Point mutants of a minibinder against a DUF4426 domain-containing protein

The surface that the binder covered on its target, a DUF4426 domain-containing protein, was a stretch of beta strands bordered by a helical segment and several loops, including one near the N-terminus. The binder was a helical miniprotein of 94 residues. Every structure and binding effect described here was a computational prediction, not a measurement.

Target sequence: MRRLSAMLSLLIALAAPAMAADSASLNRQQQFGDVTIHYNAFGSGMLQPSIARDKGLTRSKGMGVINITAIKDGKTVTASVDGSVADLTGRKEALSFRPISENGSVNYIAQYDVQPDTSATYIFTINVKTVDEQVHTLSFNQEIFSDP

Starting binder sequence: MDIEKLKNEIIDDVVPLVLKGELTEEAVDKILTKYQKKFKLSGTLSLVVLAVLYGIYQDKGLGKRIKKKYKSPEEQIRELKKILKNEFSVLDKP

This is the structural model for those sequences.
Amino acid sequence: MRRLSAMLSLLIALAAPAMAADSASLNRQQQFGDVTIHYNAFGSGMLQPSIARDKGLTRSKGMGVINITAIKDGKTVTASVDGSVADLTGRKEALSFRPISENGSVNYIAQYDVQPDTSATYIFTINVKTVDEQVHTLSFNQEIFSDP
Amino acid sequence: MDIEKLKNEIIDDVVPLVLKGELTEEAVDKILTKYQKKFKLSGTLSLVVLAVLYGIYQDKGLGKRIKKKYKSPEEQIRELKKILKNEFSVLDKP
């Protein structure tokens, strides 16, 4: 009998890279009307120890960080942020964002599991809802290298 | 604090490194540390600056794309600065 399991993995890879190929600006942002969503994902080893301690973040070669910031009218705004991260094998984890606020500015941070001591590609799906507005959904890929 | 001055100074440090292909993790940390001291950045602002810098670092082909698209060094610098200013717009205050 024919095995169809391997073809599902191929479809995932084809869809994600093609849609993310629009990186002319690299700015890791997407505009939804008058709201711009900035997103950055990286290995937690890039955090300075003092920043990690001050913000209650864990530094580990098995953990990544994602930062989400919503901008409207040139300033950061509060939002409801949720989402998930997946690897290319289809392993998926829900993201638990918390706000980081200071002097009227706010951003949203989550941590997630990454493969330690290697490079891997992760697929993020992020939903952002600012007050009294619809949900904005963005998806992006990020290669994360977590090496000591 | 003068956010525009902070952004412009970071960008001036980053542009030549990107064009030379020399923006490394160590360079990101050195730039962050320099401006933490100079502008006395909070932990929150330091985290945001780190996120932007690391995003630029992760785009390994950026310098090559700029050099391929723009012929003169003056154009390359100008256009890269525009891109980086947009990346740092997350620091803008109300």

In the starting model, binder helices 2 and 3 lay against the target around Phe42, Met46 and Gln48. Helices 4 and 5 met the target loop carrying Leu26, and helix 5 continued across the strands. Each mutant was compared with the parent sequence, meaning the best design up to that point.

Asn86 to His, in binder helix 5, was predicted to be unfavorable for binding. Histidine kept the asparagine's hydrogen bond to target Gln29 and also pressed against that residue, but binder Asp59 and Leu62 both lost contact with target Leu26. The ring may have shifted how the target loop sat against the binder. Asn86 was retained.

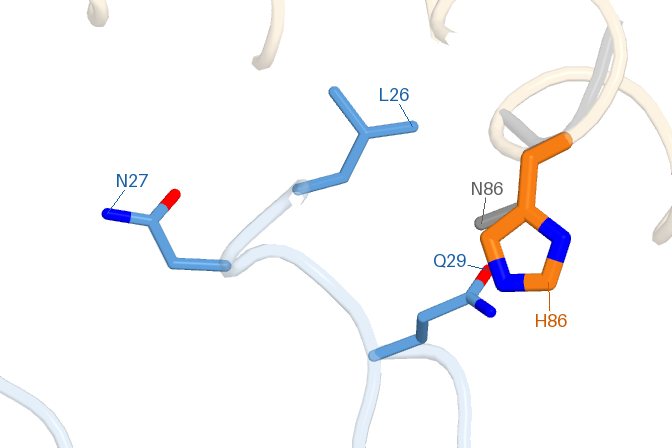
Binder Asn86 (gray) to His (orange), with target Leu26, Asn27 and Gln29 in blue. Throughout, dashed lines are the polar contacts of just the one model drawn; some don't hold up in repeat predictions, and the text doesn't count them.

The model suggested that Glu25 to Val, in binder helix 2, did not affect recognition of the target. Both side chains rested against target Met46, so this contact probably depended on their carbon atoms more than on the glutamate's charge. The parent sequence was kept.

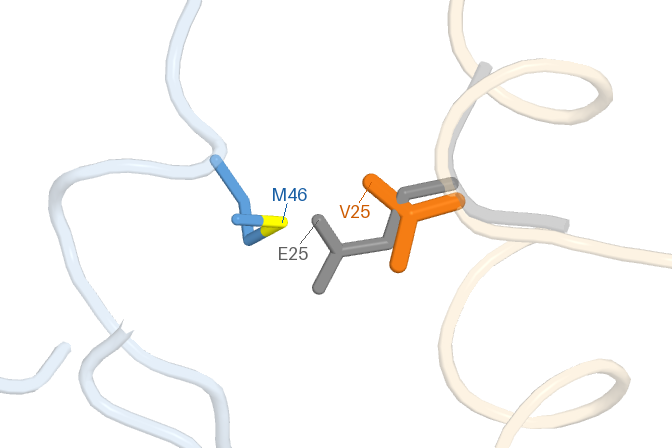
Binder Glu25 to Val, beside target Met46.

With Asp59 changed to Met, in the binder loop after helix 3, predicted affinity decreased. Aspartate had touched target Leu26. Methionine reached both Leu26 and Arg28, while binder Glu87 lost its own contact with Leu26. A short, charged residue may have suited this turn better than a long nonpolar one, and the mutation was dropped.

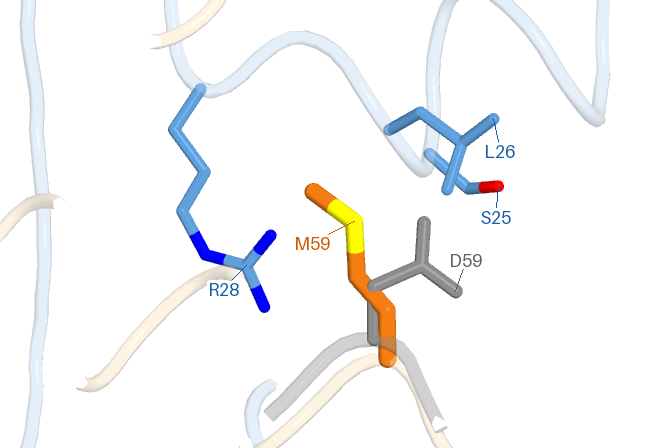
Binder Asp59 to Met, with target Ser25, Leu26 and Arg28.

Given Glu87 to Ile, in binder helix 5, the mutant was expected to bind about as well as the parent sequence. The side chain's contact moved from target Leu26 to neighboring Asn27. This appeared to be an even trade despite the loss of charge, and Glu87 stayed.

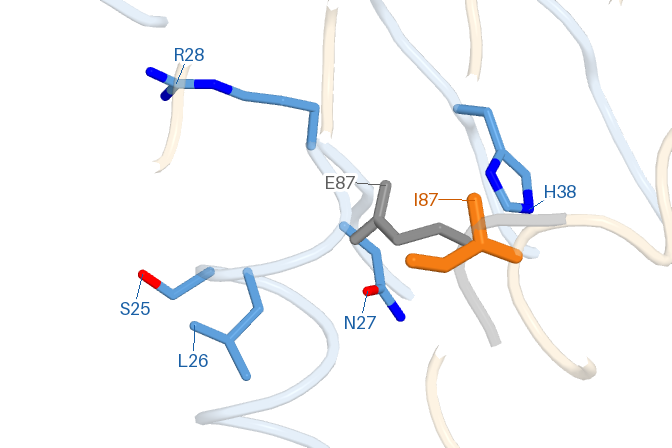
Binder Glu87 to Ile, near target Leu26, Asn27 and His38.

Asn86 to Trp had no appreciable effect on computed binding. Like asparagine, tryptophan hydrogen-bonded from helix 5 to target Gln29, and it also lay against target Leu26, Gln29 and Thr36. The added surface brought no advantage, and the mutation was not kept. Since this larger ring was tolerated, size alone was unlikely to explain the histidine result.

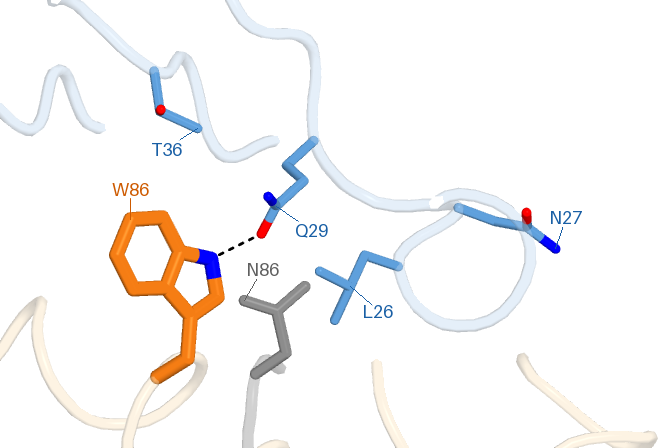
Binder Asn86 to Trp, with target Leu26, Gln29 and Thr36.

Modelling indicated that Val28 to Gly, in binder helix 2, hindered recognition of the target. Valine had sat against target Met46, whereas glycine made no lasting contact, and the hydrogen bond from binder Asn86 to target Gln29 also disappeared. Lost nonpolar packing was a likely cause, perhaps along with glycine's tendency to destabilize helices. Val28 was retained.

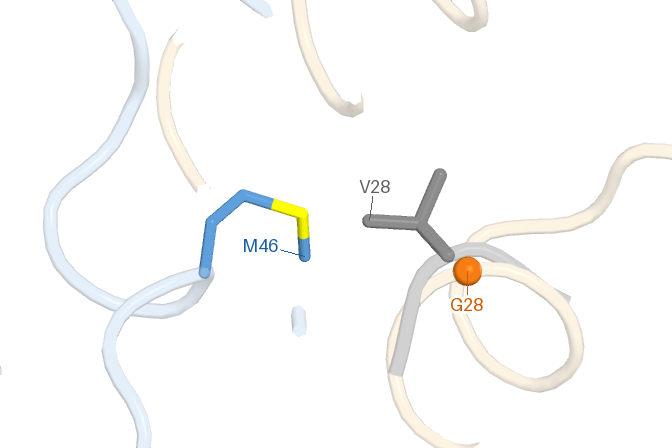
Binder Val28 to Gly, beside target Met46.

The Asp59 to Phe mutant's predicted affinity for the target decreased. The aromatic ring preserved this binder loop's contact with target Leu26 and extended it to target Ala24. Like methionine, it touched more of the target yet fared worse, which again suggested a preference for a small or polar residue here. The aspartate stayed.

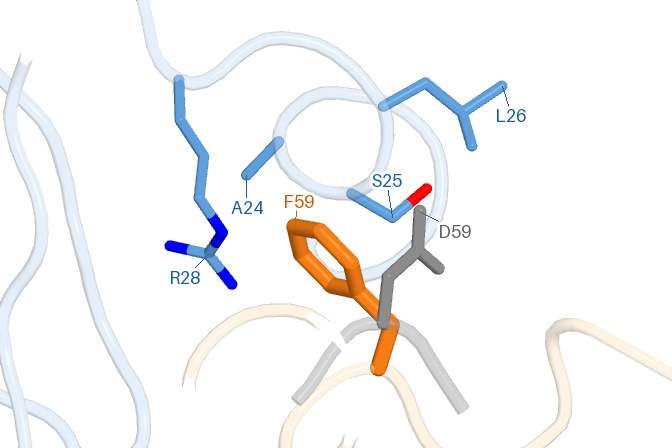
Binder Asp59 to Phe, with target Ala24, Leu26 and Arg28.

With Arg65 changed to Tyr, in binder helix 4, the mutant was expected to match the parent sequence in binding. Arginine had hydrogen-bonded to the backbone of target Ser23, while tyrosine leaned on target Ala24 and Ser25. Ring packing seemed to make up for the polar link without improving on it, so the mutation was set aside.

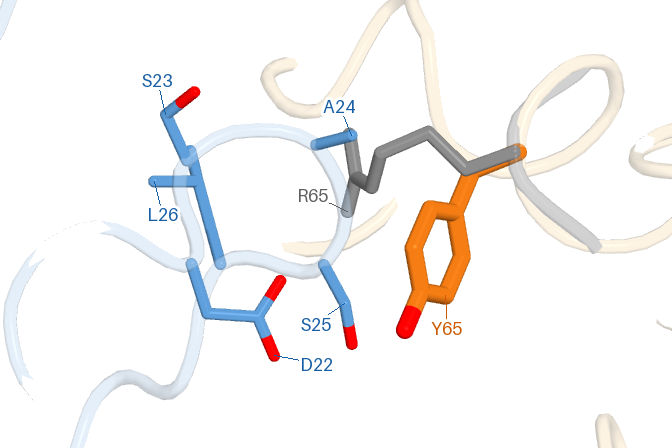
Binder Arg65 to Tyr, near target Ser23, Ala24 and Ser25.

Ile83 to Thr, in binder helix 5, was neutral for predicted binding. Isoleucine had touched target Ser25 and Leu26, and the smaller threonine reached only Ser25. Binder Ile56 came into contact with Leu26, however, which may have compensated by covering the same nonpolar side chain. The parent sequence was unchanged.

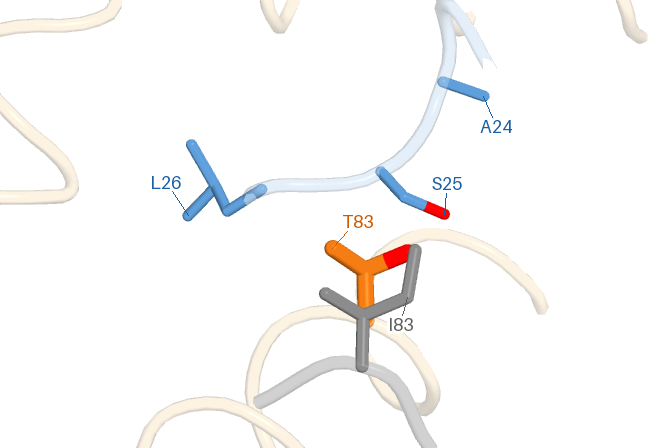
Binder Ile83 to Thr, with target Ala24, Ser25 and Leu26.

The model suggested that Tyr54 to Met, in binder helix 3, greatly enhanced recognition of the target. Both side chains lay against target Phe42 and Met46. Elsewhere, binder Ser46 lost contact with target Ile51, and binder Asn86 bonded to target Gln29 through its backbone in place of its side chain. These contacts did not account for so large a gain. Possibly the flexible, nonpolar methionine fitted this hydrophobic patch more closely than a rigid ring bearing a hydroxyl. Met54 was carried forward in the new parent sequence.

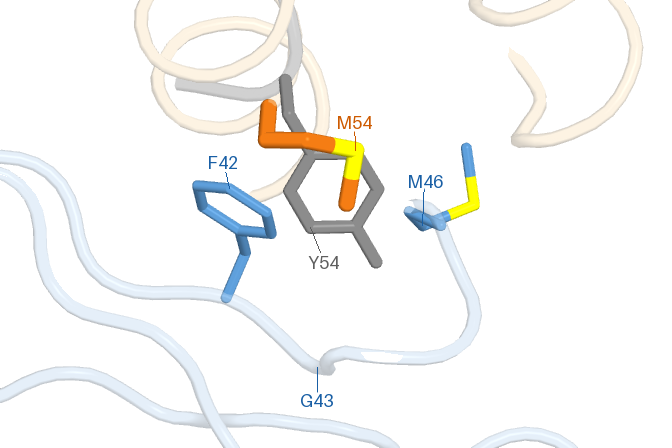
Binder Tyr54 to Met, with target Phe42, Gly43 and Met46.

With Lys93 changed to Ala, in the binder's C-terminal tail, computed affinity increased. Lysine had hydrogen-bonded to target Ser105, whereas alanine settled against target Ile71 and Lys75. Binder Ala51 and Arg65 gained contacts with target Phe42 and Ala24, respectively. Binder Asn86 formed a hydrogen bond to target Asn27, while binder Thr33 lost its bond to target Gln48. Removing a long, positive side chain may have let the tail approach the similarly charged Lys75. Ala93 joined Met54 in the parent sequence.

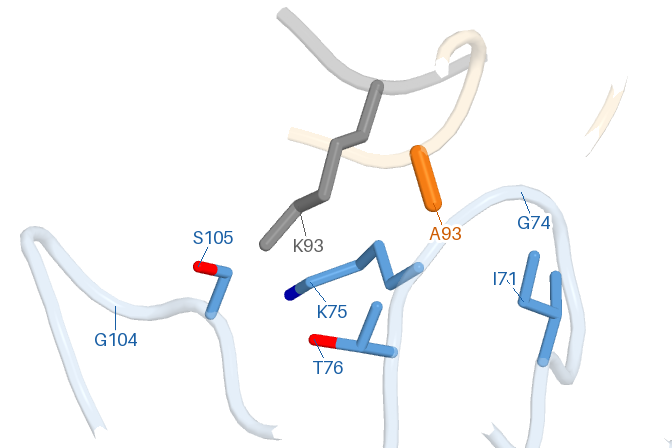
Binder Lys93 to Ala, with target Ile71, Lys75 and Ser105.

Given Val90 to Ile, in binder helix 5, the mutant was expected to equal this new parent sequence in binding. Both branched side chains sat on His38 and Thr69 in the target's strands, so the extra carbon apparently added little. Binder Glu25 also came close to target Asp147, another negative charge, with no evident net penalty. Val90 stayed.

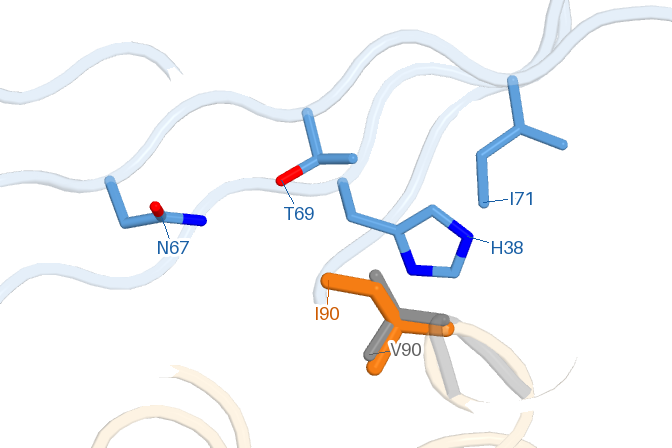
Binder Val90 to Ile, near target His38, Thr69 and Ile71.

Gln58 to His, in binder helix 3, had no clear effect on predicted binding. Glutamine had hydrogen-bonded to the backbone of target Ala41 and touched target Phe42 and Gln142. Histidine bonded to the backbone of target Glu143 and lay against target Gln142, Ile144 and Phe145. Binder Glu25 gained contact with target Ser146 and hydrogen bonding to Asp147, while binder Arg65 left target Ala24. The two arrangements seemed equivalent, and Gln58 was retained.

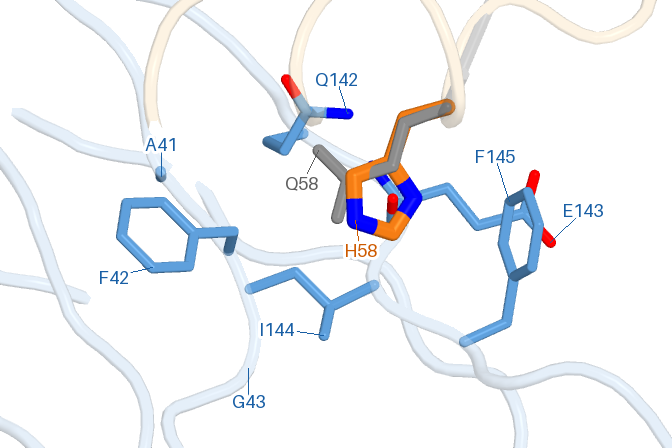
Binder Gln58 to His, with target Ala41, Phe42 and Gln142 through Phe145.

Modelling indicated that Arg65 to Ile left recognition of the target about the same. Arginine had touched target Ala24 and, in this parent sequence, hydrogen-bonded to the backbone of target Ser25. Isoleucine only grazed target Asp22, and binder Leu62 and Lys69 came away from target Leu26 and Ala24, respectively. These helix 4 contacts therefore appeared to contribute little. The mutation was not kept.

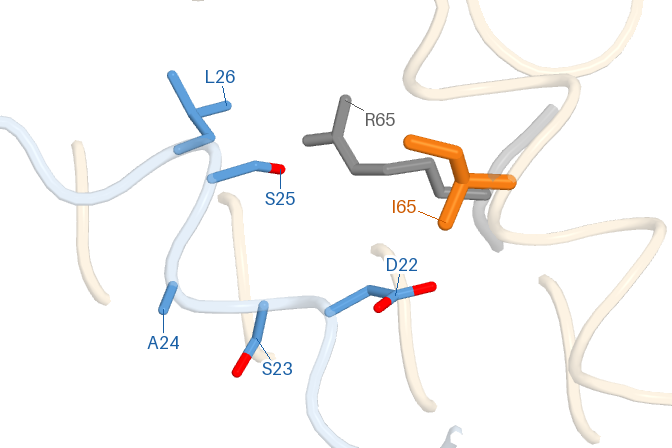
Binder Arg65 to Ile, near target Asp22, Ala24 and Ser25.

The Glu87 to Met mutant's computed affinity decreased. Glutamate now lay against target Leu26 and Asn27 and hydrogen-bonded to the backbone of target Arg28, whereas methionine touched Asn27 and Arg28 without that bond. Binder Ser46 regained target Ile51, but binder Ile56 and Leu62 lost Leu26, and binder Arg65 lost its bond to target Ser25. Since isoleucine had been tolerated here, though in an earlier parent sequence, this wider loosening seemed a likelier cause than loss of charge alone. Glu87 stayed.

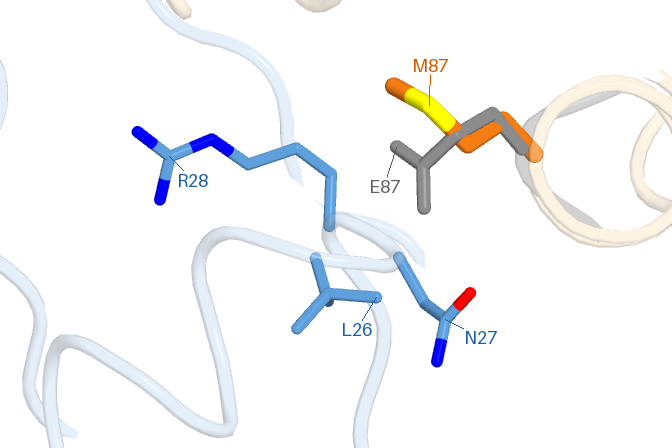
Binder Glu87 to Met, with target Leu26, Asn27 and Arg28.

With Lys60 changed to Met, in the binder loop after helix 3, the mutant was expected to bind on a par with the parent sequence. Neither side chain made a persistent contact with the target, which probably explained why removing the charge mattered so little. Lys60 was retained.

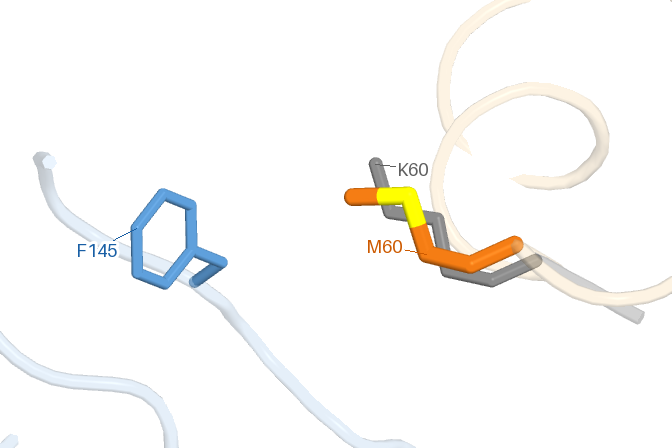
Binder Lys60 to Met, shown with target Phe145.

Ala93 to Ile, in the binder's tail, made no appreciable difference to predicted binding. Alanine had rested on target Ile71 and Lys75, while isoleucine merely brushed target Gly74, Thr76 and Ser105. This suggested that the earlier gain owed more to removing lysine than to alanine's particular contacts. Ala93 stayed.

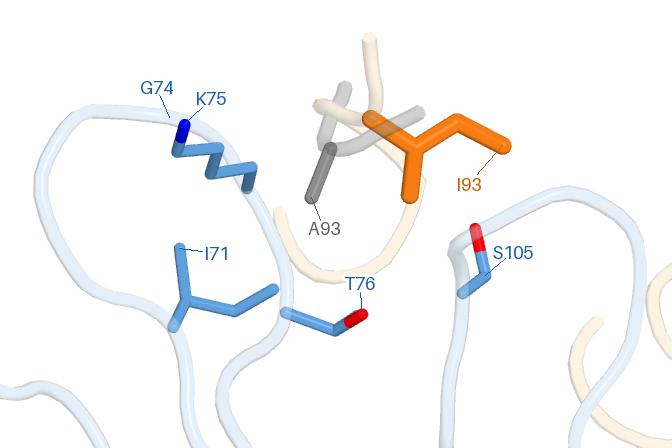
Binder Ala93 to Ile, with target Ile71, Gly74, Lys75, Thr76 and Ser105.

The best design in the series carried Tyr54 to Met and Lys93 to Ala. It was predicted to bind far better than the starting sequence, and its interface was modelled with confidence.

Final binder sequence: MDIEKLKNEIIDDVVPLVLKGELTEEAVDKILTKYQKKFKLSGTLSLVVLAVLMGIYQDKGLGKRIKKKYKSPEEQIRELKKILKNEFSVLDAP

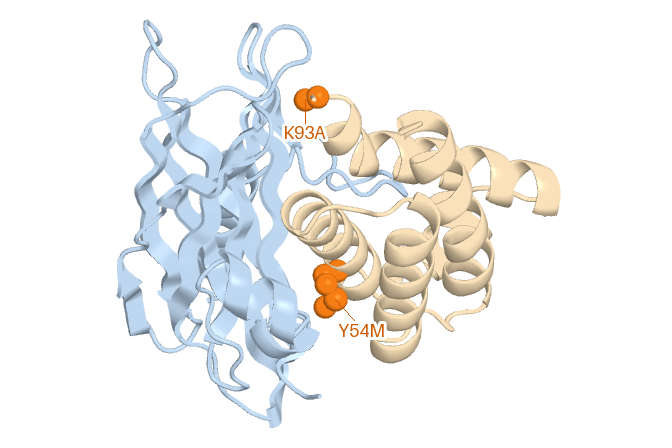
The final complex, with the target in pale blue, the binder in pale orange, and binder Met54 and Ala93 as orange spheres.

Overall, the predictions favored nonpolar side chains over target Phe42 and Met46, a patch covered by binder Val28, Leu50, Ala51 and Met54. Methionine was much preferred to tyrosine at binder position 54, and valine to glycine at 28. Near target Ile71 and Lys75, binder position 93 did better with an uncharged residue than with lysine. Hydrogen bonds from binder Gln36 to target Gln48, and from binder Ser42 and Thr44 to target Glu102, appeared in both the starting and final models but were not tested.

Along the target loop around Leu26, the predictions favored keeping the binder's polar Asp59, Asn86 and Glu87, although tryptophan at 86 and isoleucine at 87 were tolerated in the starting sequence. Binder positions 25, 58, 60, 65, 83 and 90 accepted the substitutions tried without benefit. The choices to avoid, by these predictions, were glycine at 28, methionine or phenylalanine at 59, histidine at 86 and methionine at 87.